The target is an HCP-like protein from leotiomyceta.

Target sequence: MFAWLADPKGANNPLSQVLYGLALRHGWGCEPDVERGVTYLTAAASNAATVEQLALQAGLKKGGAYKGELVLAIFELGNSFRHGWGTAKDPVAAKQYYETAANLGDTDAMNEAAWCYVEGFGCKKDKAEMQSLVT

Starting nanobody, with residues numbered sequentially along the chain: EVQLVESGGGLVQAGGSLRLSCVASGITISNKVLAWYRQPPGNERDWVATILGSLTLYADSVKGRFTVSRDNAKNTLYLQMNSLEPEDTATYYCWDYKYYIWGQGTLVTVSS

Folding the sequences together gives this model.
């Protein structure tokens, strides 16, 4: 049992929360629970964004300390809404999450957002938007 | 296109060690979720280990004996298997977190 990895008071670690969210989705060392999985992915995205904001306000490094974890959590939330893993399927939400992760520099998310515009998934088809995502 | 190729399997005596490799092509493994699974002869595929960044998870049956790691420069995922037991006999697969892509597998046979 690895619930301690995602303890909000103990870990407050976005990477651990992503891993636990995915472990719940796939049943890694636990019973699968896709609803709890999406909750931990949401917490990971919130915690990564919060830590980055506090670091910037404190004048520490430029932002991006948790950018990788934030991007991964956002991308996987897109997958949750696309496939209905722990949520109702919501193509509009999925496309918005993919586009957010793409804007943060994730190449997998760029490909998924481009796919959304090619197929009209969660949006109207738009070749110009698709092209801008691959440039 | 995207491929995962496992290697390093073979016949080993109980108590021995092996290091499996999974070489990826067509994708970059840095910052990806990667896993090892195994399928014992005549049985279902079992989860073995997962790696995300510096974090790892292990099935209880292999914890303390197996170590997963990766070399981003070689685009390769590793599984170091120590203190091998006959129950570890299986075909070992690496797995992309998108669960769309499996390697061909590498057979590990542990003799008593």
């Amino acid at each position: 049992m690895f619930a301690w990895l995602a303890d909000p008071k103990g870990a407050n670690n976005p990477l651990s929360q992503v891993l636990y969210g995915l472990a719940l989705r796939h049943g890694w060392g636990c019973e699968p629970d896709v609803e709890r999985g999406v909750t931990y992915l949401t917490a990971a995205a919130s915690n990564a964004a919060t830590v980055e904001q506090l670091a910037l306000q404190a004048g520490l490094k430029k932002g991006g300390a948790y950018k990788g974890e934030l991007v991964l959590a956002i991308f996987e939330l897109g997958n949750s809404f696309r496939h209905g893993w722990g949520t109702a399927k919501d193509p509009v939400a999925a496309k918005q999450y993919y586009e957010t992760a793409a804007n943060l520099g994730d190449t997998d998310a760029m490909n998924e957002a481009a796919w959304c515009y090619v197929e009209g998934f969660g949006c109207k088809k738009d070749k110009a938007e698709m092209q801008s995502l691959v440039t | 296109e995207v491929q995962l190729v496992e290697s390093g399997g073979g016949l080993v005596q109980a108590g021995g060690s092996l290091r499996l490799s999974c070489v990826a092509s067509g994708i970059t493994i840095s910052n990806k979720v990667l896993a090892w699974y195994r399928q014992p002869p005549g049985n279902e595929r079992d989860w073995v280990a997962t790696i995300l960044g510096s974090l790892t998870l292990y099935a209880d049956s292999v914890k303390g004996r197996f170590t997963v790691s990766r070399d981003n420069a070689k685009n390769t995922l590793y599984l170091q298997m120590n203190s091998l037991e006959p129950e570890d006999t299986a075909t070992y697969y690496c797995w992309d977190y998108k669960y769309y892509i499996w390697g061909q597998g590498t057979l590990v046979t542990v003799s008593s």

Every structure and binding outcome here came from a computer prediction, and none was measured at the bench.

## Trial 1: position 50

Here's my read on the binder's Thr50 to Gly: probably a large loss in predicted affinity. Thr50, in CDR2, had rested against Trp28, a loop residue of the target. With glycine there, the complex could no longer be placed with confidence. Glycine has no side chain to lay against the tryptophan ring, and it loosens the backbone, so either change could have been responsible. The starting design stayed as the template, the best design so far, on which each new edit was made.

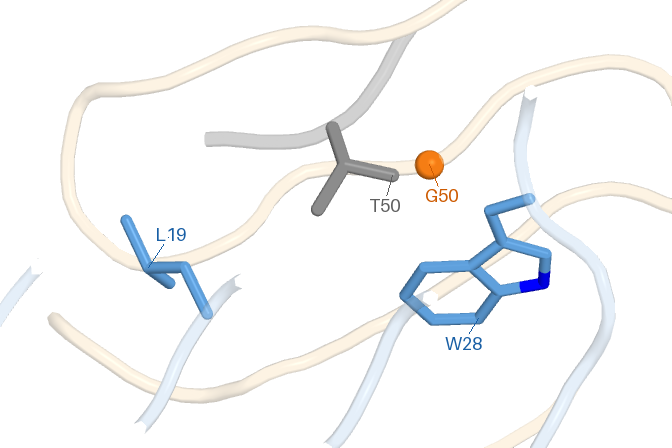
Thr50 to Gly beside the target's Leu19 and Trp28, with the old side chain in gray, the new residue in orange and the target's residues in blue. Throughout, dashed lines are the polar contacts of just the one model drawn; the text follows the consensus of the predictions, so the two can differ.

## Trial 2: positions 33 and 98

With Val33 to Met and Lys98 to His, the binder was predicted to hold the target far less tightly. Val33, in CDR1, had nestled against the target's Leu22 and Trp28, while Lys98, in CDR3, had made a salt bridge to the target's Asp108. The variant had no reliable binding mode. Methionine is longer than valine and may have crowded its neighbours, and histidine is shorter than lysine and mostly uncharged. I couldn't separate those possibilities, and neither edit was kept.

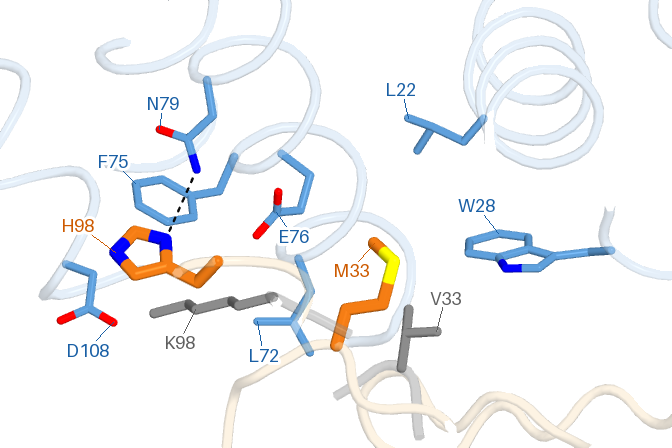
Val33 to Met and Lys98 to His, with target residues including Leu22, Trp28 and Asp108.

## Trial 3: position 50

The predicted effect of Thr50 to Glu, judged against the template, was a steep reduction in binding. Threonine's contact with the target's Trp28 gave way to a complex too uncertain to interpret. Glutamate would have brought a longer, charged side chain into largely nonpolar surroundings, and taking a charge out of water is costly without a partner for it. Thr50 stayed.

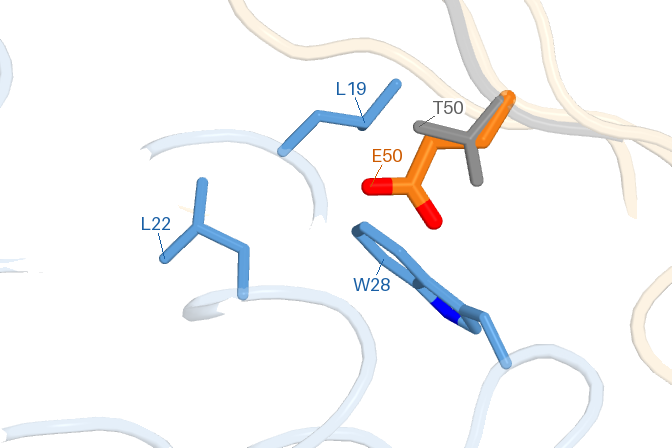
Thr50 to Glu, laid onto the template's pose, near the target's Leu19, Leu22 and Trp28.

## Trial 4: positions 52 and 99

The mutant carrying Leu52 to Asp and Tyr99 to Leu fell into the strongly affinity-reducing class, by prediction. The binder's Leu52, in CDR2, had sat among the target's Leu15, Val18, Leu19 and Leu72, a greasy patch formed by helices. Tyr99, in CDR3, had no lasting contact. After the edits, no trustworthy pose emerged. I suspected the aspartate, which offered a charge to a patch of hydrocarbon, although the pairing left that unproven. Both edits were dropped.

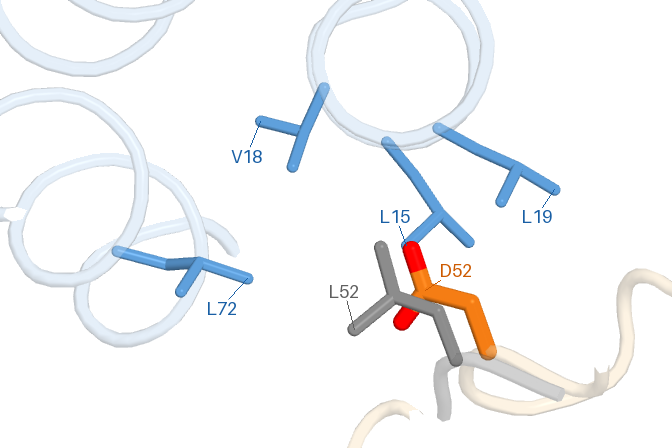
Leu52 to Asp among the target's Leu15, Val18, Leu19 and Leu72.

## Trial 5: position 50

Thr50 to Pro was likely a setback for predicted binding, though a smaller one than glycine or glutamate. Proline still leaned on the target's Trp28, and the binder's Leu55 even picked up a contact with the target's Phe2, so the contacts didn't explain the loss. Proline's compact ring may have stood in for some of threonine's bulk, while its restricted backbone and missing amide hydrogen suited the strand less well. The template was unchanged.

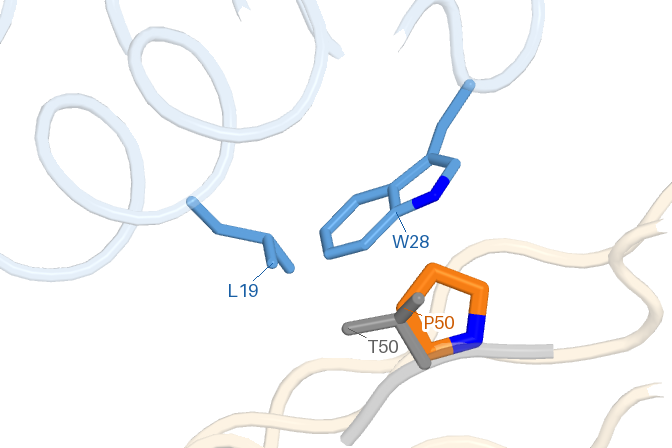
Thr50 to Pro next to the target's Leu19 and Trp28.

## Trial 6: positions 57 and 97

My read on Leu57 to Tyr with Tyr97 to Trp was a probable large drop in computed affinity. In CDR2, Leu57 had touched the target's Phe2 and Leu19, and in CDR3, Tyr97 had lain against the target's Glu76. The variant found no convincing way to sit on the target. Both replacements were bulkier, so crowding was plausible at either position. Neither went forward.

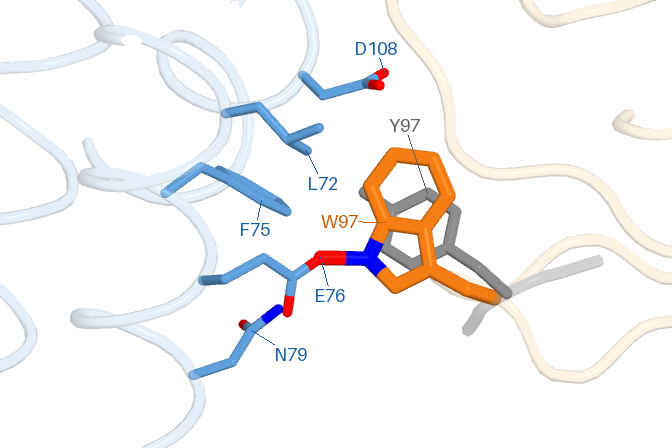
Tyr97 to Trp, with target residues including Phe75, Glu76 and Asn79.

## Trial 7: positions 52 and 95

With Leu52 to Trp and Trp95 to Phe, the modelled binder appeared to grip the target much more weakly. Leu52 had fitted the target's patch around Leu15 and Leu19, and the binder's Trp95, in CDR3, had pressed against the target's Trp28. Afterwards the pose was unresolved. Both edits kept a hydrophobic side chain, which suggested that shape mattered too: tryptophan may have overfilled one spot, or phenylalanine underfilled the other. I couldn't tell which, and the template stood.

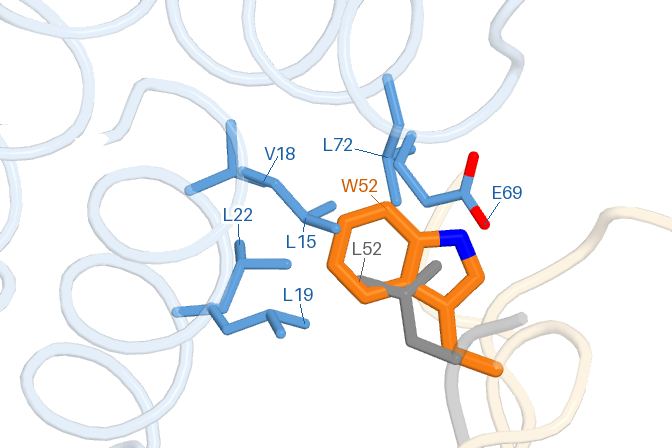
Leu52 to Trp, with target residues including Leu15, Val18, Leu19 and Leu72.

## Trial 8: positions 98 and 99

Against the template, the computed effect of Lys98 to Arg and Tyr99 to His was an improvement in binding. Lysine had paired with the target's Asp108. Arginine kept that salt bridge, formed another to the target's Asp106 in a loop, and lay against the target's Phe75. Meanwhile His99 made a hydrogen bond to Asp108, where tyrosine had made no consistent contact.

Arginine spreads its charge over a broad, flat group, which suits neighbouring carboxylates and can also rest on an aromatic ring. Both edits added contacts, so I couldn't give either the credit alone. Together they became part of the new template.

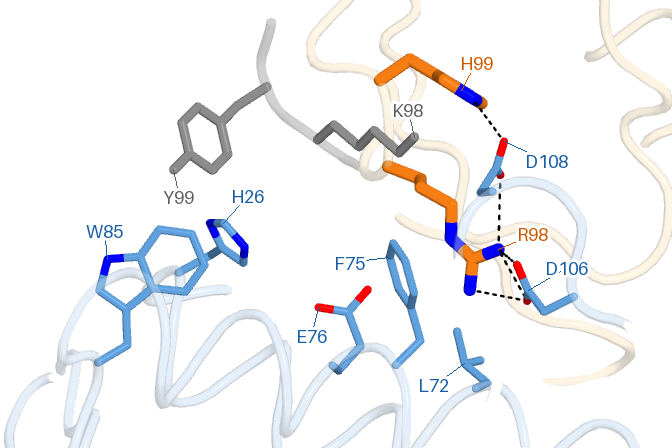
Lys98 to Arg and Tyr99 to His, with target residues including Phe75, Asp106 and Asp108.

## Trial 9: positions 52 and 57

The prediction classed Leu52 to Lys with Leu57 to Ala as severely affinity-reducing. In this template, the binder's Leu52 still occupied the greasy helical patch, and its Leu57 met the target's Trp4 and Leu19. The variant had no dependable pose. Lysine would have put a charge into the patch, while alanine would have removed much of the nonpolar surface beside it. Either could have been enough, and both leucines were retained.

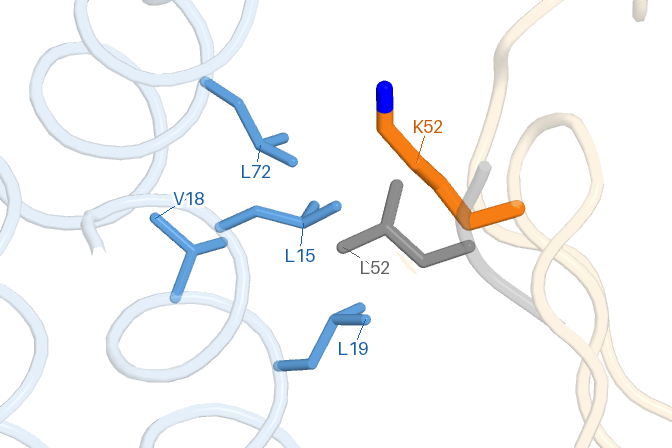
Leu52 to Lys facing the target's Leu15, Val18, Leu19 and Leu72.

## Trial 10: positions 50 and 98

Thr50 to Phe with Arg98 to Trp was likely a major setback for modelled affinity. Thr50 had been against the target's Trp28, and Arg98 had engaged its Phe75, Asp106 and Asp108. With the new aromatic residues, the binder's placement became uncertain. Phenylalanine may have been too large for a spot that had favored threonine, and tryptophan had no positive charge to offer the aspartates. The pair was discarded without showing which mattered more.

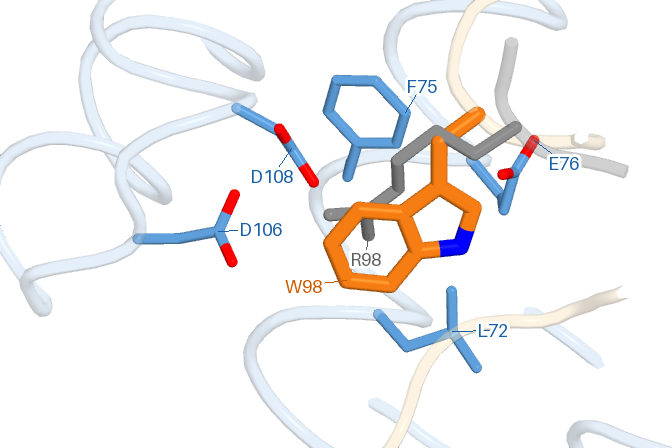
Arg98 to Trp, with target residues including Phe75, Asp106 and Asp108.

## Trial 11: position 97

Here's how I read Tyr97 to His: probably a gain in predicted affinity. By now the binder's Tyr97 lay against the target's Leu22, His26 and Glu76, with hydrogen bonds to Arg25, His26 and Glu76. Histidine kept all of that except the bond to Arg25.

So a contact was lost while the design improved, and the contacts alone didn't account for it. Perhaps the smaller ring fitted more comfortably between these helical residues while still offering hydrogen bonding. That would agree with the earlier loss involving tryptophan, though that edit had not been tested alone. His97 joined the template.

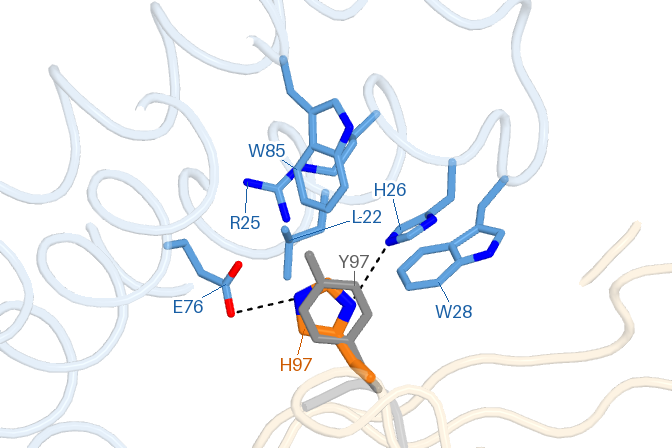
Tyr97 to His, with target residues including Leu22, Arg25, His26 and Glu76.

## Trial 12: position 54

With Ser54 to Thr, the binder appeared in the prediction to bind about as tightly as before. Neither side chain at this CDR2 position made a persistent contact with the target, so the extra methyl group presumably had nothing to gain or disturb. The template kept serine.

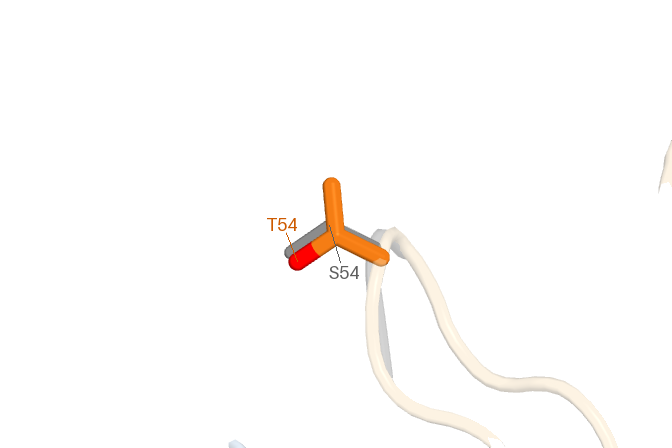
Ser54 to Thr, with no target residue close enough to be drawn.

## Trial 13: positions 55 and 97

The expected effect of Leu55 to Thr and His97 to Lys, relative to the template, was a large reduction in binding. Leu55, in CDR2, had covered the target's Leu15, Ser16 and Leu19, and His97 had been hydrogen bonded to the target's His26 and Glu76. No credible complex remained. Threonine had less reach than leucine, and lysine traded a compact ring for a flexible, charged chain near the target's Arg25. The cause stayed open, and neither edit was adopted.

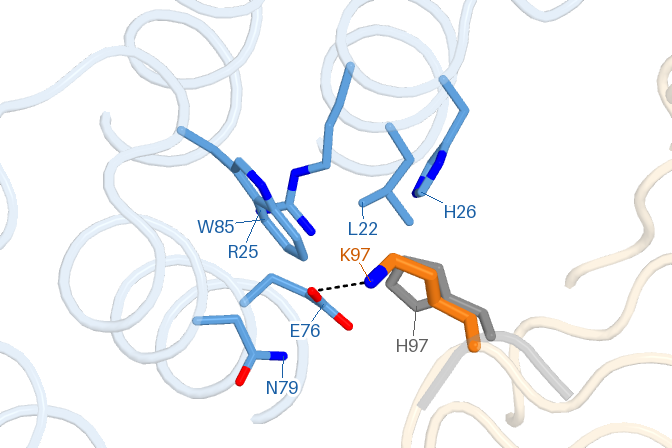
His97 to Lys, with target residues including Leu22, Arg25, His26 and Glu76.

## Trial 14: position 56

The Thr56 to Asn mutant came out as roughly affinity-neutral in the prediction. The binder's Thr56, in CDR2, had only grazed the target's Leu19, and asparagine made no regular contact at all. There seemed to be little to lose here, and Thr56 remained in the template.

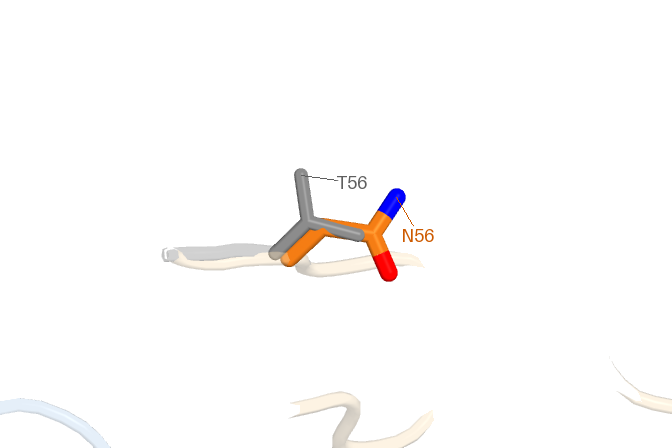
Thr56 to Asn, with no target residue near enough to appear.

## Trial 15: positions 55 and 100

Leu55 to Glu with Tyr100 to His was likely an improvement in predicted binding. Like leucine, Glu55 lay against the target's Leu15 and Ser16. It gave up the target's Leu19 but added a hydrogen bond to Ser16, whose hydroxyl is a natural partner for a carboxylate. In CDR3, Tyr100 had just brushed the target's His26 and Trp85, and His100 had no sustained contact.

Elsewhere, the binder's Thr50 now reached Leu19, while its His97 lost both its packing and its hydrogen bond with the target's Glu76. The new bond to Ser16 was a tempting explanation, but this trial couldn't assign the gain. Both edits entered the template.

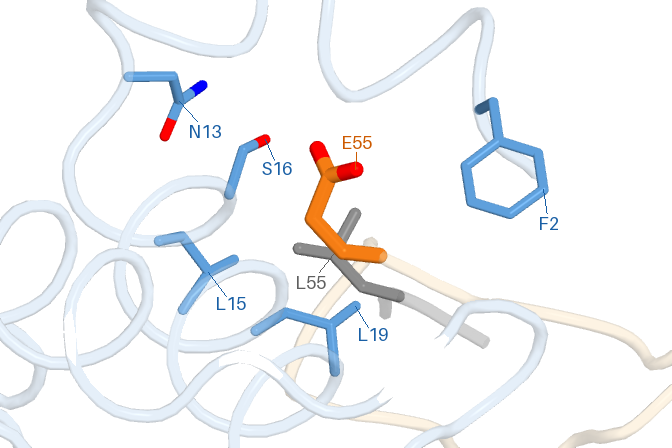
Leu55 to Glu, with target residues including Leu15, Ser16 and Leu19.

## Trial 16: position 55

My read on Glu55 to Leu was that it probably made no real difference to computed affinity. Leucine lost the hydrogen bond to the target's Ser16 and regained the target's Leu19, which the binder's Thr50 then let go. The two arrangements seemed to be an even trade.

Because His100 was still present, this reversal suggested that the previous gain owed more to Tyr100 to His than to the glutamate. The contacts at position 100 didn't show why. The template kept Glu55.

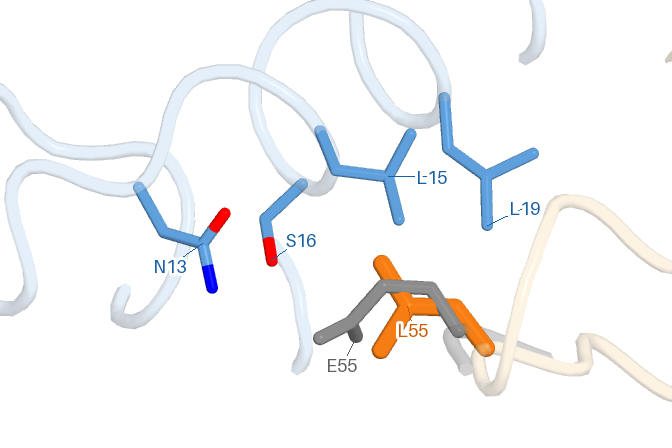
Glu55 to Leu beside the target's Asn13, Leu15, Ser16 and Leu19.

## The design and its site

The best design overall came from trial 15 and carried Leu55 to Glu, Tyr97 to His, Lys98 to Arg, Tyr99 to His and Tyr100 to His. It was predicted to bind far better than the starting nanobody, with a confidently modelled interface.

Final sequence: EVQLVESGGGLVQAGGSLRLSCVASGITISNKVLAWYRQPPGNERDWVATILGSETLYADSVKGRFTVSRDNAKNTLYLQMNSLEPEDTATYYCWDHRHHIWGQGTLVTVSS

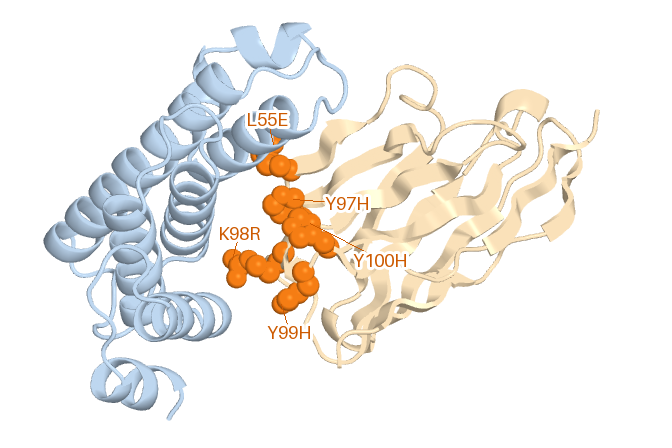
The whole final complex, with the target in pale blue, the binder in pale orange and the side chains that differ from the start as orange spheres.

So what did this target want? The predictions favored a close-fitting, mostly nonpolar core. The binder's Val33, Thr50 and Trp95 surrounded the target's Trp28, along with framework Trp47 and a hydrogen bond from framework Tyr37, neither of which was varied. Position 50 did best with compact threonine, ahead of proline and far ahead of glycine or glutamate. The binder's Leu52 and Leu57 covered the greasy surface around the target's Leu19. Every variant that replaced either leucine fared much worse, though always with two edits at once.

On the polar side, the predictions favored histidine at binder position 97, against the target's Leu22 and His26, and Arg98 together with His99 at the target's Asp106 and Asp108. Histidine also seemed preferable to tyrosine at 100. There was more freedom at 55, where leucine and glutamate did about equally well, and the mild swaps at 54 and 56 changed little.

The predictions argued against putting charge or extra bulk into the core, hollowing it out, or giving up the positive charge at 98, although much of that evidence came from paired edits. They favored preserving the snug core and refining the polar contacts of CDR3 beside it.